Biochemist: The target is ribosomal protein L7/L12 from Pseudomonas.

Target sequence: MHSDNPNYASENNLYAVWLDSVGPDLIAVIAAVRELTGLPFGDAKALVESAPVAIATEISKDTADWAKARLEQARAQASVRPS

Starting nanobody, numbered sequentially: AVQLQASGGGFVQPGGSLRLSCAASGFFFDLFSMGWFRQAPGKEREFVSAIRPGGGTTYYADSVKGRFTISRDNSKNTVYLQMNSLRAEDTATYYCAALLNGTPYTVARMNYWGQGTQVTVSS

This is the structural model for those sequences.
Amino acid sequence: MHSDNPNYASENNLYAVWLDSVGPDLIAVIAAVRELTGLPFGDAKALVESAPVAIATEISKDTADWAKARLEQARAQASVRPS
Amino acid sequence: AVQLQASGGGFVQPGGSLRLSCAASGFFFDLFSMGWFRQAPGKEREFVSAIRPGGGTTYYADSVKGRFTISRDNSKNTVYLQMNSLRAEDTATYYCAALLNGTPYTVARMNYWGQGTQVTVSS
């Protein structure tokens, strides 16, 4: 990973992580988003309830995969997309 | 709780160099753009530099281009500002800040702010 080298970072920063749908446990997804973002409960709830929504853009595939897995741990539907 | 702890400020002569650091906690650092802003006494806080989450895209105010370099180390949850060829007009409190998603990098848009570190360039 060459994240602070411009020539390499542009190849690694083409992804976004999306919350596609909340799934059965809204509170768990809010908790996951708060863990990822640090947002207060109300702001995290608003973001989650706006699904489908991009949580973060212009991130590496590895970072997007990690965040997707965290959202899926909360039983949400999440995806990694080109950004 | 979210914390951004800026450090590395100090006194330096014109033409000198300083390196600022900002350590982050309370959120997944890798998802955030990080930025530096500055505020001189009696002036409004202004944008200095920003770096996207993956570290490959950087932004600079015209007044600092070629002299300042922003970088980040995601393994240490830390963003840096290398300041070279310092001038009296660079004297300010420097604040690190974090933004989830998007541009532009403005004071009003930033999600989180650090407490700042003082940089004084004395003639």

Structural biologist: All the structures and binding effects here are computed predictions, not measurements.

Biochemist: The first trial changes the binder's phenylalanine 32 to leucine, in CDR1. Is that worth keeping?

Structural biologist: No, predicted binding declines sharply. Phe32 rests against the target's Thr37, and with leucine no reliable binding mode emerges. The flat ring may provide a fit that leucine cannot.

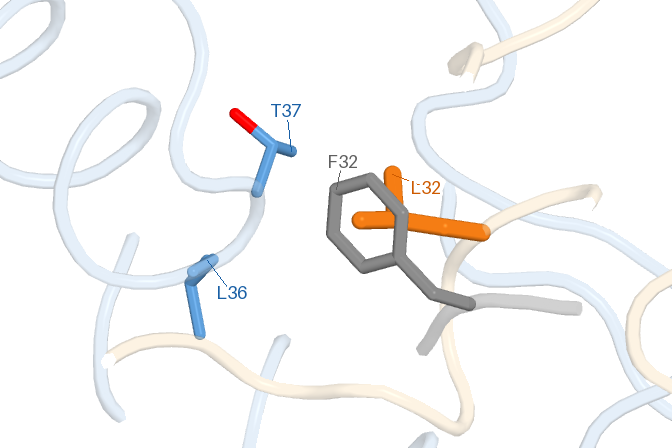
Phenylalanine 32 to leucine, with the old side chain gray, the new one orange, and target residues Leu36 and Thr37 blue. Dashes in these pictures mark polar contacts in a single prediction; the text goes by what most predictions agree on, which may be fewer bonds.

Biochemist: What happens with proline 104 to threonine plus tyrosine 105 to phenylalanine, in CDR3?

Structural biologist: Predicted binding goes up, making this the running best. Neither position holds a lasting target contact before or after, so contacts don't explain the gain.

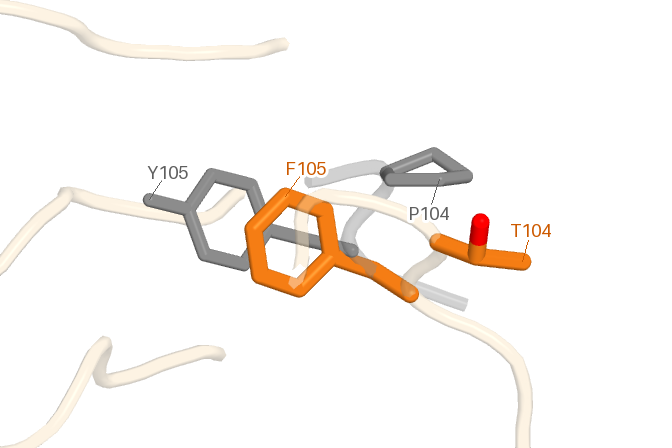
Proline 104 to threonine and tyrosine 105 to phenylalanine, with no target residue near enough to draw.

Biochemist: Tell me whether phenylalanine 32 to serine, with tyrosine 112 to glutamine in CDR3, affects binding.

Structural biologist: It seems to: modelled binding weakens greatly. Ser32 loses the target's Thr37. Tyr112 hydrogen-bonds to the target backbone at Thr37, Gly38 and Leu39, whereas glutamine only grazes Pro40. Either loss could be responsible.

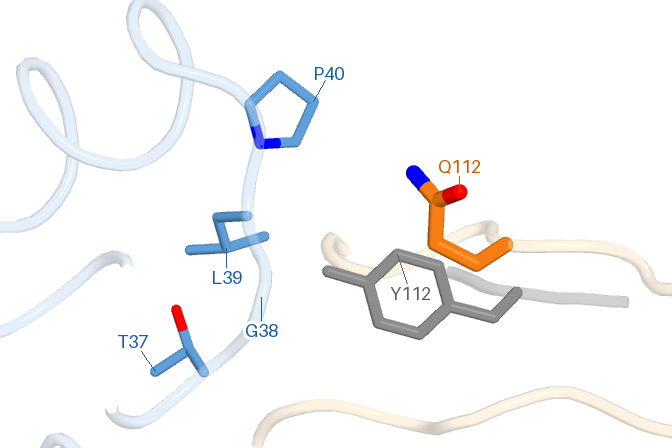
Tyrosine 112 to glutamine, beside target residues Thr37, Gly38, Leu39 and Pro40.

Biochemist: Is phenylalanine 27 to histidine with leucine 31 to valine, both in CDR1, a gain-of-affinity pair?

Structural biologist: No, predicted affinity falls steeply. His27 lets go of the target's Thr37, and the shorter Val31 keeps Ala56 but loses Leu36 and Ile59. The binder shifts, and its Phe28 loses a backbone hydrogen bond to the target's Leu36.

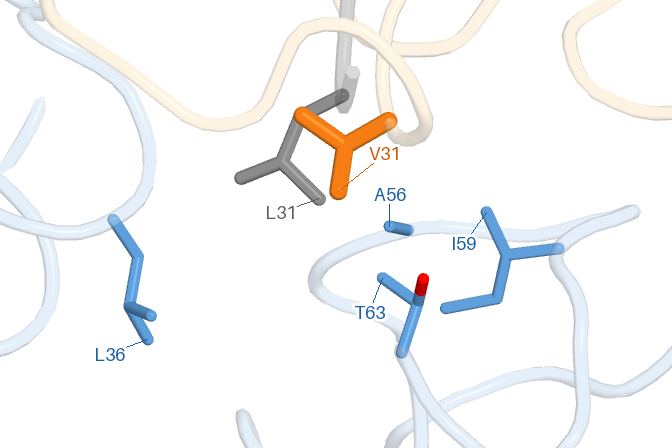
Leucine 31 to valine, with target residues Leu36, Ala56, Ile59 and Thr63.

Biochemist: Does threonine 103 to arginine, in CDR3, hurt binding?

Structural biologist: No, it is predicted to help, and it joins the running best. Threonine has no stable partner, while the long, positively charged arginine forms a salt bridge with the target's Glu58, which probably explains the gain.

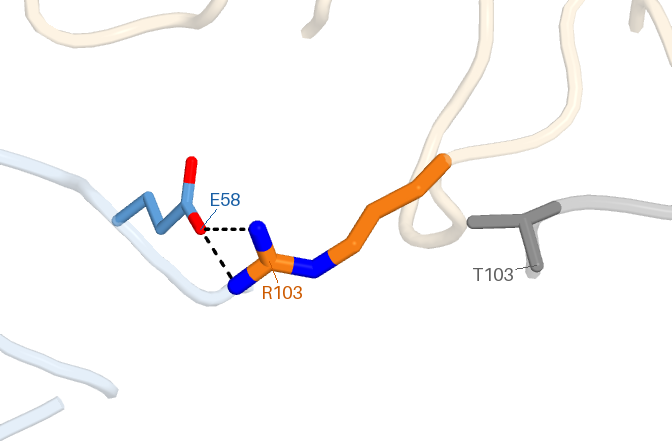
Threonine 103 to arginine, with the target's Glu58.

Biochemist: Would you expect aspartate 30 to glycine in CDR1, plus glycine 54 to asparagine in CDR2, to help engagement?

Structural biologist: Yes, the pair is expected to help, and both carry forward. Gly30 gives up a hydrogen bond to the target's Thr63, against which the binder's Leu31 now settles. Position 54 trades a backbone hydrogen bond with the target's Glu58 for contact with Leu14. Neither substitution can be credited separately.

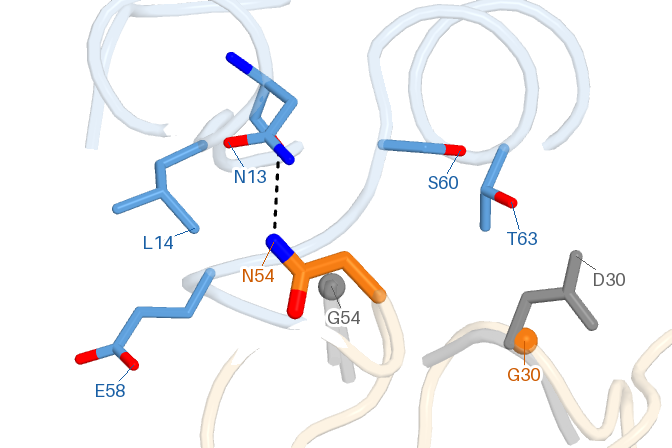
Aspartate 30 to glycine and glycine 54 to asparagine, with target residues including Leu14, Glu58 and Thr63.

Biochemist: If arginine 103 to isoleucine were adopted, would it be worth keeping?

Structural biologist: No, computed binding declines, so arginine stays. Uncharged isoleucine loses the salt bridge to the target's Glu58, supporting the idea that this charge pairing matters.

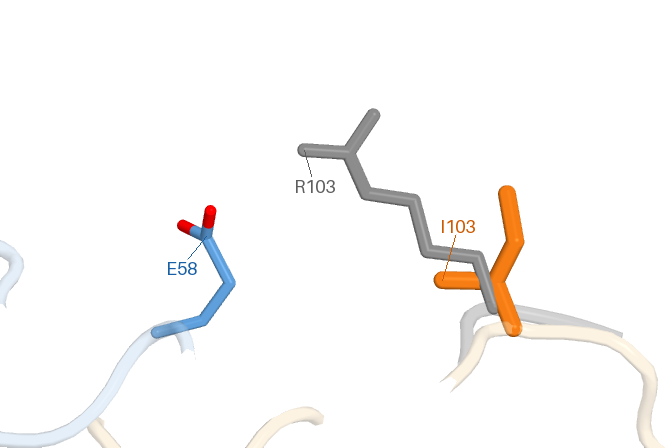
Arginine 103 to isoleucine, with the target's Glu58.

Biochemist: What happens to binding with phenylalanine 32 to tyrosine?

Structural biologist: It is predicted to go far down. Yet tyrosine keeps the contact with the target's Thr37 and adds a hydrogen bond to its backbone, so the contacts don't explain the drop. Perhaps removing the hydroxyl from water costs more than that bond repays.

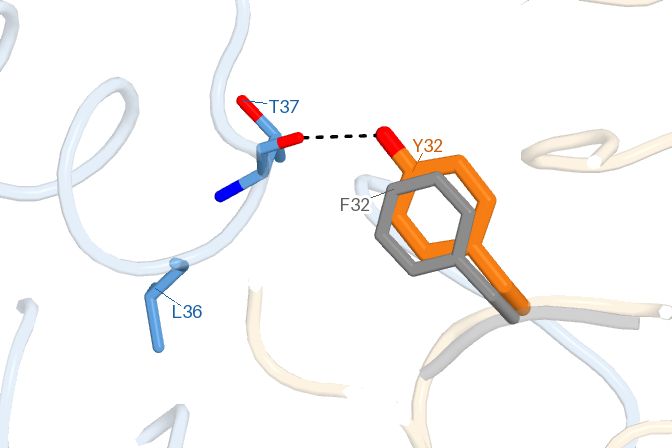
Phenylalanine 32 to tyrosine, beside target residues Leu36 and Thr37.

Biochemist: Tell me whether phenylalanine 27 to asparagine plus asparagine 54 to methionine affects binding.

Structural biologist: It appears to: predicted binding is much weaker. In the running best, Phe27 lies against the target's Thr37 and Asn54 against Leu14. The variant cannot be placed reliably, so its contacts are unknown.

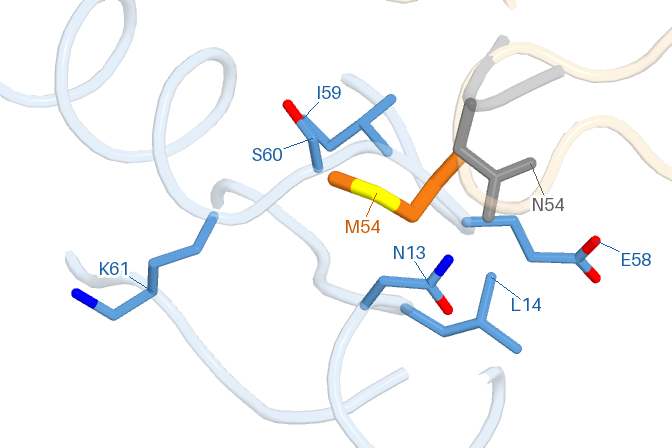
Asparagine 54 to methionine, overlaid on the earlier design's pose, with target residues including Asn13, Leu14 and Glu58.

Biochemist: Do phenylalanine 27 to tryptophan and phenylalanine 32 to tryptophan together gain affinity?

Structural biologist: No, they greatly reduce predicted affinity. Both phenylalanines meet the target's Thr37, and with tryptophans no convincing complex forms. One or both larger rings may crowd that spot.

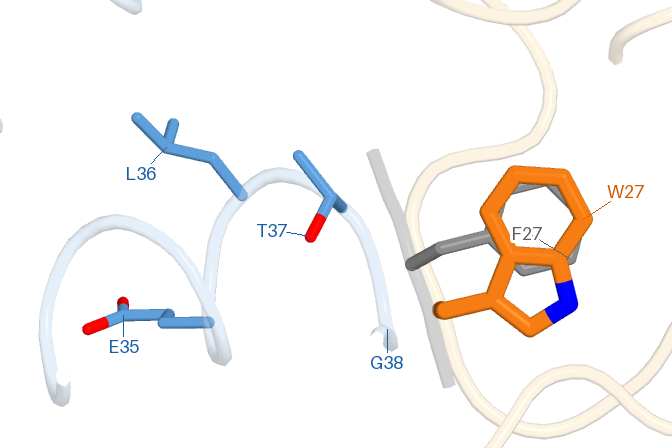
Phenylalanine 27 to tryptophan, with target residues Glu35 through Gly38.

Biochemist: Does proline 53 to histidine in CDR2, with arginine 103 to tyrosine, hurt binding?

Structural biologist: Yes, modelled binding suffers badly. Pro53 touches the target's Ile59; histidine adds Glu58 and Ser60, hydrogen-bonding to the Glu58 backbone. Tyr103 also touches Glu58 but cannot form the salt bridge. The added contacts may not make up for the lost charge or proline's rigidity.

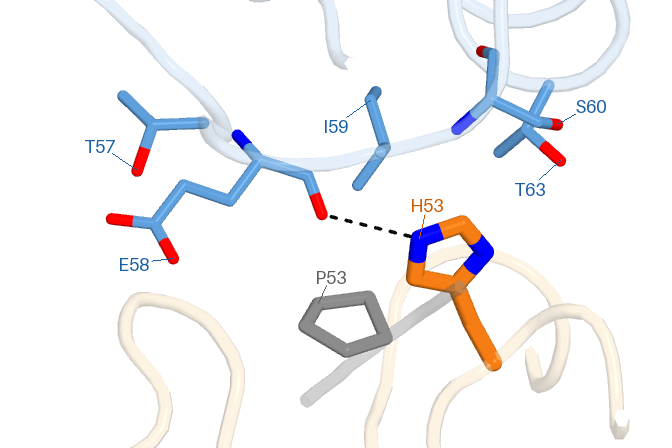
Proline 53 to histidine, with target residues including Glu58, Ile59 and Ser60.

Biochemist: Would you expect arginine 52 to glycine, in CDR2, to help?

Structural biologist: Yes, predicted engagement improves, and this becomes the running best. Arg52's salt bridge to the target's Glu58 disappears, but the binder's Pro53 and Arg103 now press against that glutamate. Possibly one arginine is enough there, and removing the other lets its neighbours close in.

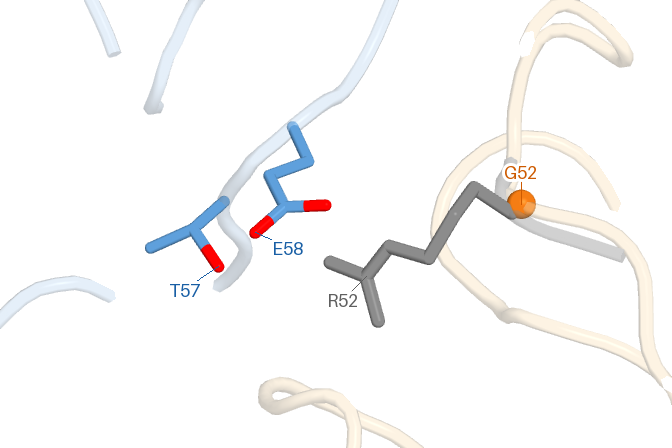
Arginine 52 to glycine, beside target residues Thr57 and Glu58.

Biochemist: Would phenylalanine 27 to tyrosine, with leucine 100 to phenylalanine in CDR3, be worth keeping?

Structural biologist: No, computed binding declines steeply. Tyr27 leaves the target's Thr37 and only brushes Glu35. Phe100 keeps the target's Thr37 but exchanges Ala56 for Leu47 and Ile55. Its bulk may displace the binder's Asn101, which loses hydrogen bonds to the target backbone, though either substitution could drive the decline.

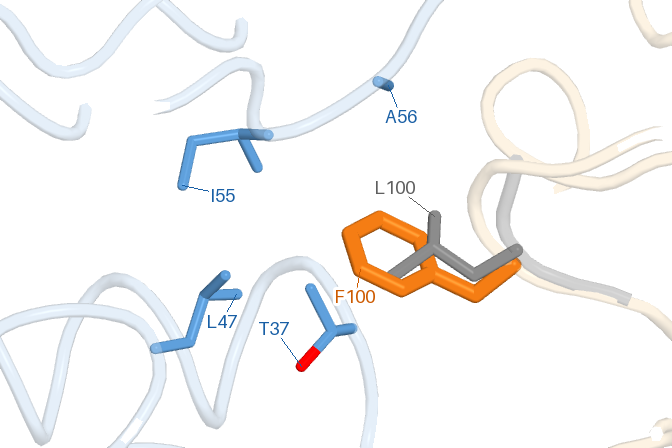
Leucine 100 to phenylalanine, with target residues Thr37, Leu47, Ile55 and Ala56.

Biochemist: What happens in the leucine 31 to histidine variant?

Structural biologist: Predicted binding drops a long way. Leu31 nestles among the target's Leu36, Ala56, Ile59 and Thr63, while histidine yields no dependable arrangement. A polar ring probably suits this largely hydrophobic patch poorly.

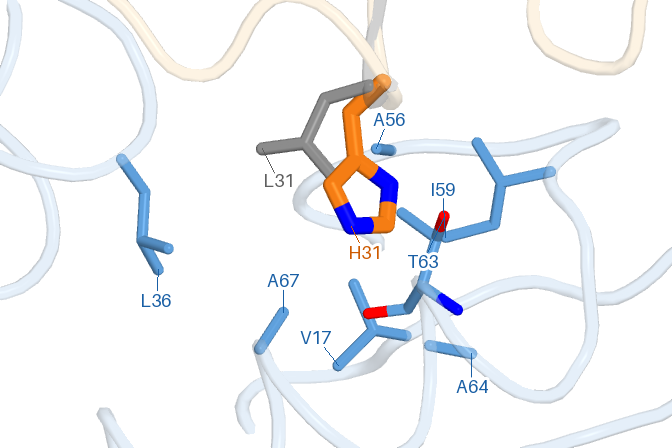
Leucine 31 to histidine, overlaid on the earlier design's pose, with target residues including Leu36, Ala56, Ile59 and Thr63.

Biochemist: Tell me whether asparagine 101 to glycine, in CDR3, affects binding.

Structural biologist: It seems to: modelled binding weakens severely. Asn101 lies against the target's Ala56 and hydrogen-bonds to the backbone of Ile55 and Thr57. An amide, both donor and acceptor, suits exposed strand backbone. Glycine has no side chain and merely skims Thr57.

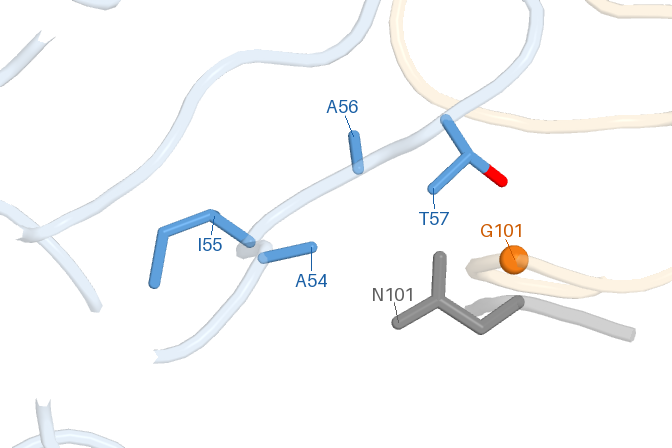
Asparagine 101 to glycine, with target residues Ala54 through Thr57.

Biochemist: Is phenylalanine 27 to threonine a gain-of-affinity substitution?

Structural biologist: No, expected affinity is far lower. Threonine replaces ring contact with the target's Thr37 by a hydrogen bond to the Leu36 backbone. Meanwhile, the binder's Phe28 loses its own bond to Leu36, and Leu31 loses the target's Ile59. The ring may therefore help position CDR1.

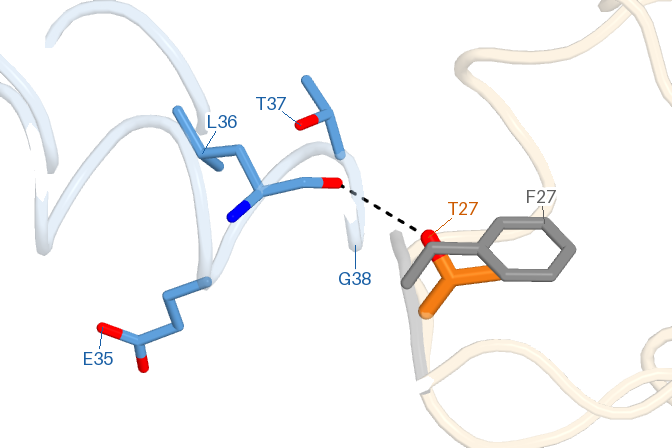
Phenylalanine 27 to threonine, with target residues Glu35 through Gly38.

Biochemist: Does glycine 30 to tyrosine hurt binding?

Structural biologist: Yes, the predicted loss is large. Glycine scarcely reaches the target's Thr63. Tyrosine leans on it, but the binder's Phe28 and Leu31 both lose that contact, suggesting that the ring pushes them aside.

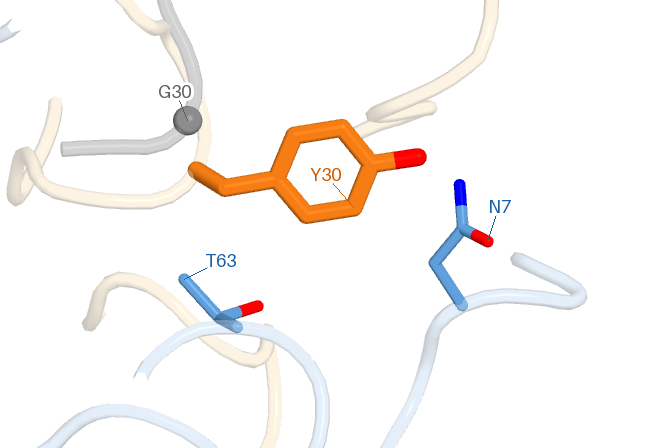
Glycine 30 to tyrosine, with target residues Asn7 and Thr63.

Biochemist: Would you expect asparagine 54 to glycine plus arginine 103 to threonine to help?

Structural biologist: No, the pair is predicted to hinder engagement. Position 54 makes only glancing contacts either way, while Thr103 loses the salt bridge to the target's Glu58. That loss is the likelier cause, given the single substitutions at 103.

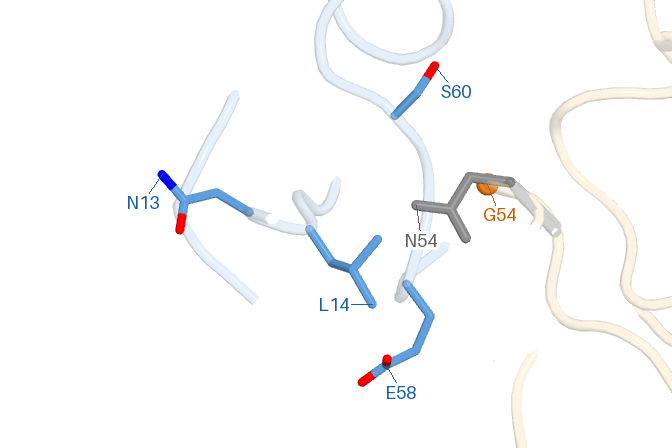
Asparagine 54 to glycine, with target residues Asn13, Leu14, Glu58 and Ser60.

Biochemist: Which design ranks best overall?

Structural biologist: The one from the arginine 52 to glycine trial, with far better predicted binding than the start and a confidently modelled interface. It differs from the start by Gly30, Gly52, Asn54, Arg103, Thr104 and Phe105.

Its sequence: AVQLQASGGGFVQPGGSLRLSCAASGFFFGLFSMGWFRQAPGKEREFVSAIGPNGGTTYYADSVKGRFTISRDNSKNTVYLQMNSLRAEDTATYYCAALLNGRTFTVARMNYWGQGTQVTVSS

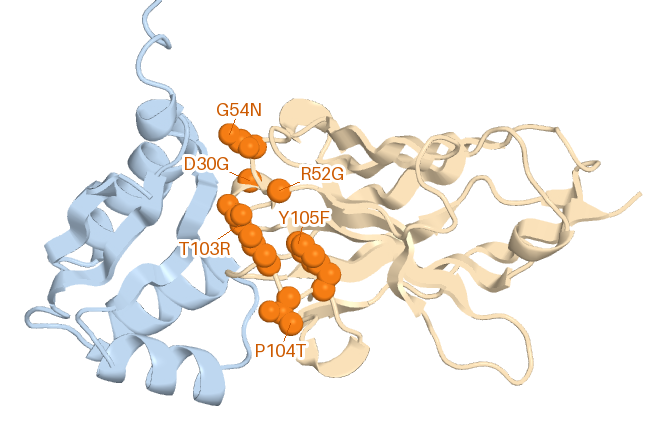
The whole final complex, with the target pale blue, the binder pale orange, and side chains that differ from the start as orange spheres.

Biochemist: What does this target want from a binder?

Structural biologist: The predictions favor a hydrophobic CDR1: phenylalanines at 27 and 32 against the target's Thr37, and leucine at 31 between the target's helices and strand. In CDR3 they favor asparagine at 101 to bond with the strand backbone, and arginine at 103 to pair with the target's Glu58. The binder's Phe28, Pro53, Leu100 and Tyr112 also carry the interface, though no trial changes any of them alone.

They favor small residues at binder positions 30 and 52, apparently to leave room for neighbours. They disfavor replacing Phe27 or Phe32, even with tyrosine at 32, as well as a polar ring at 31, a bulky ring at 30, or loss of the charge at 103. Here, a new contact that costs neighbouring residues theirs tends to go with weaker predicted binding.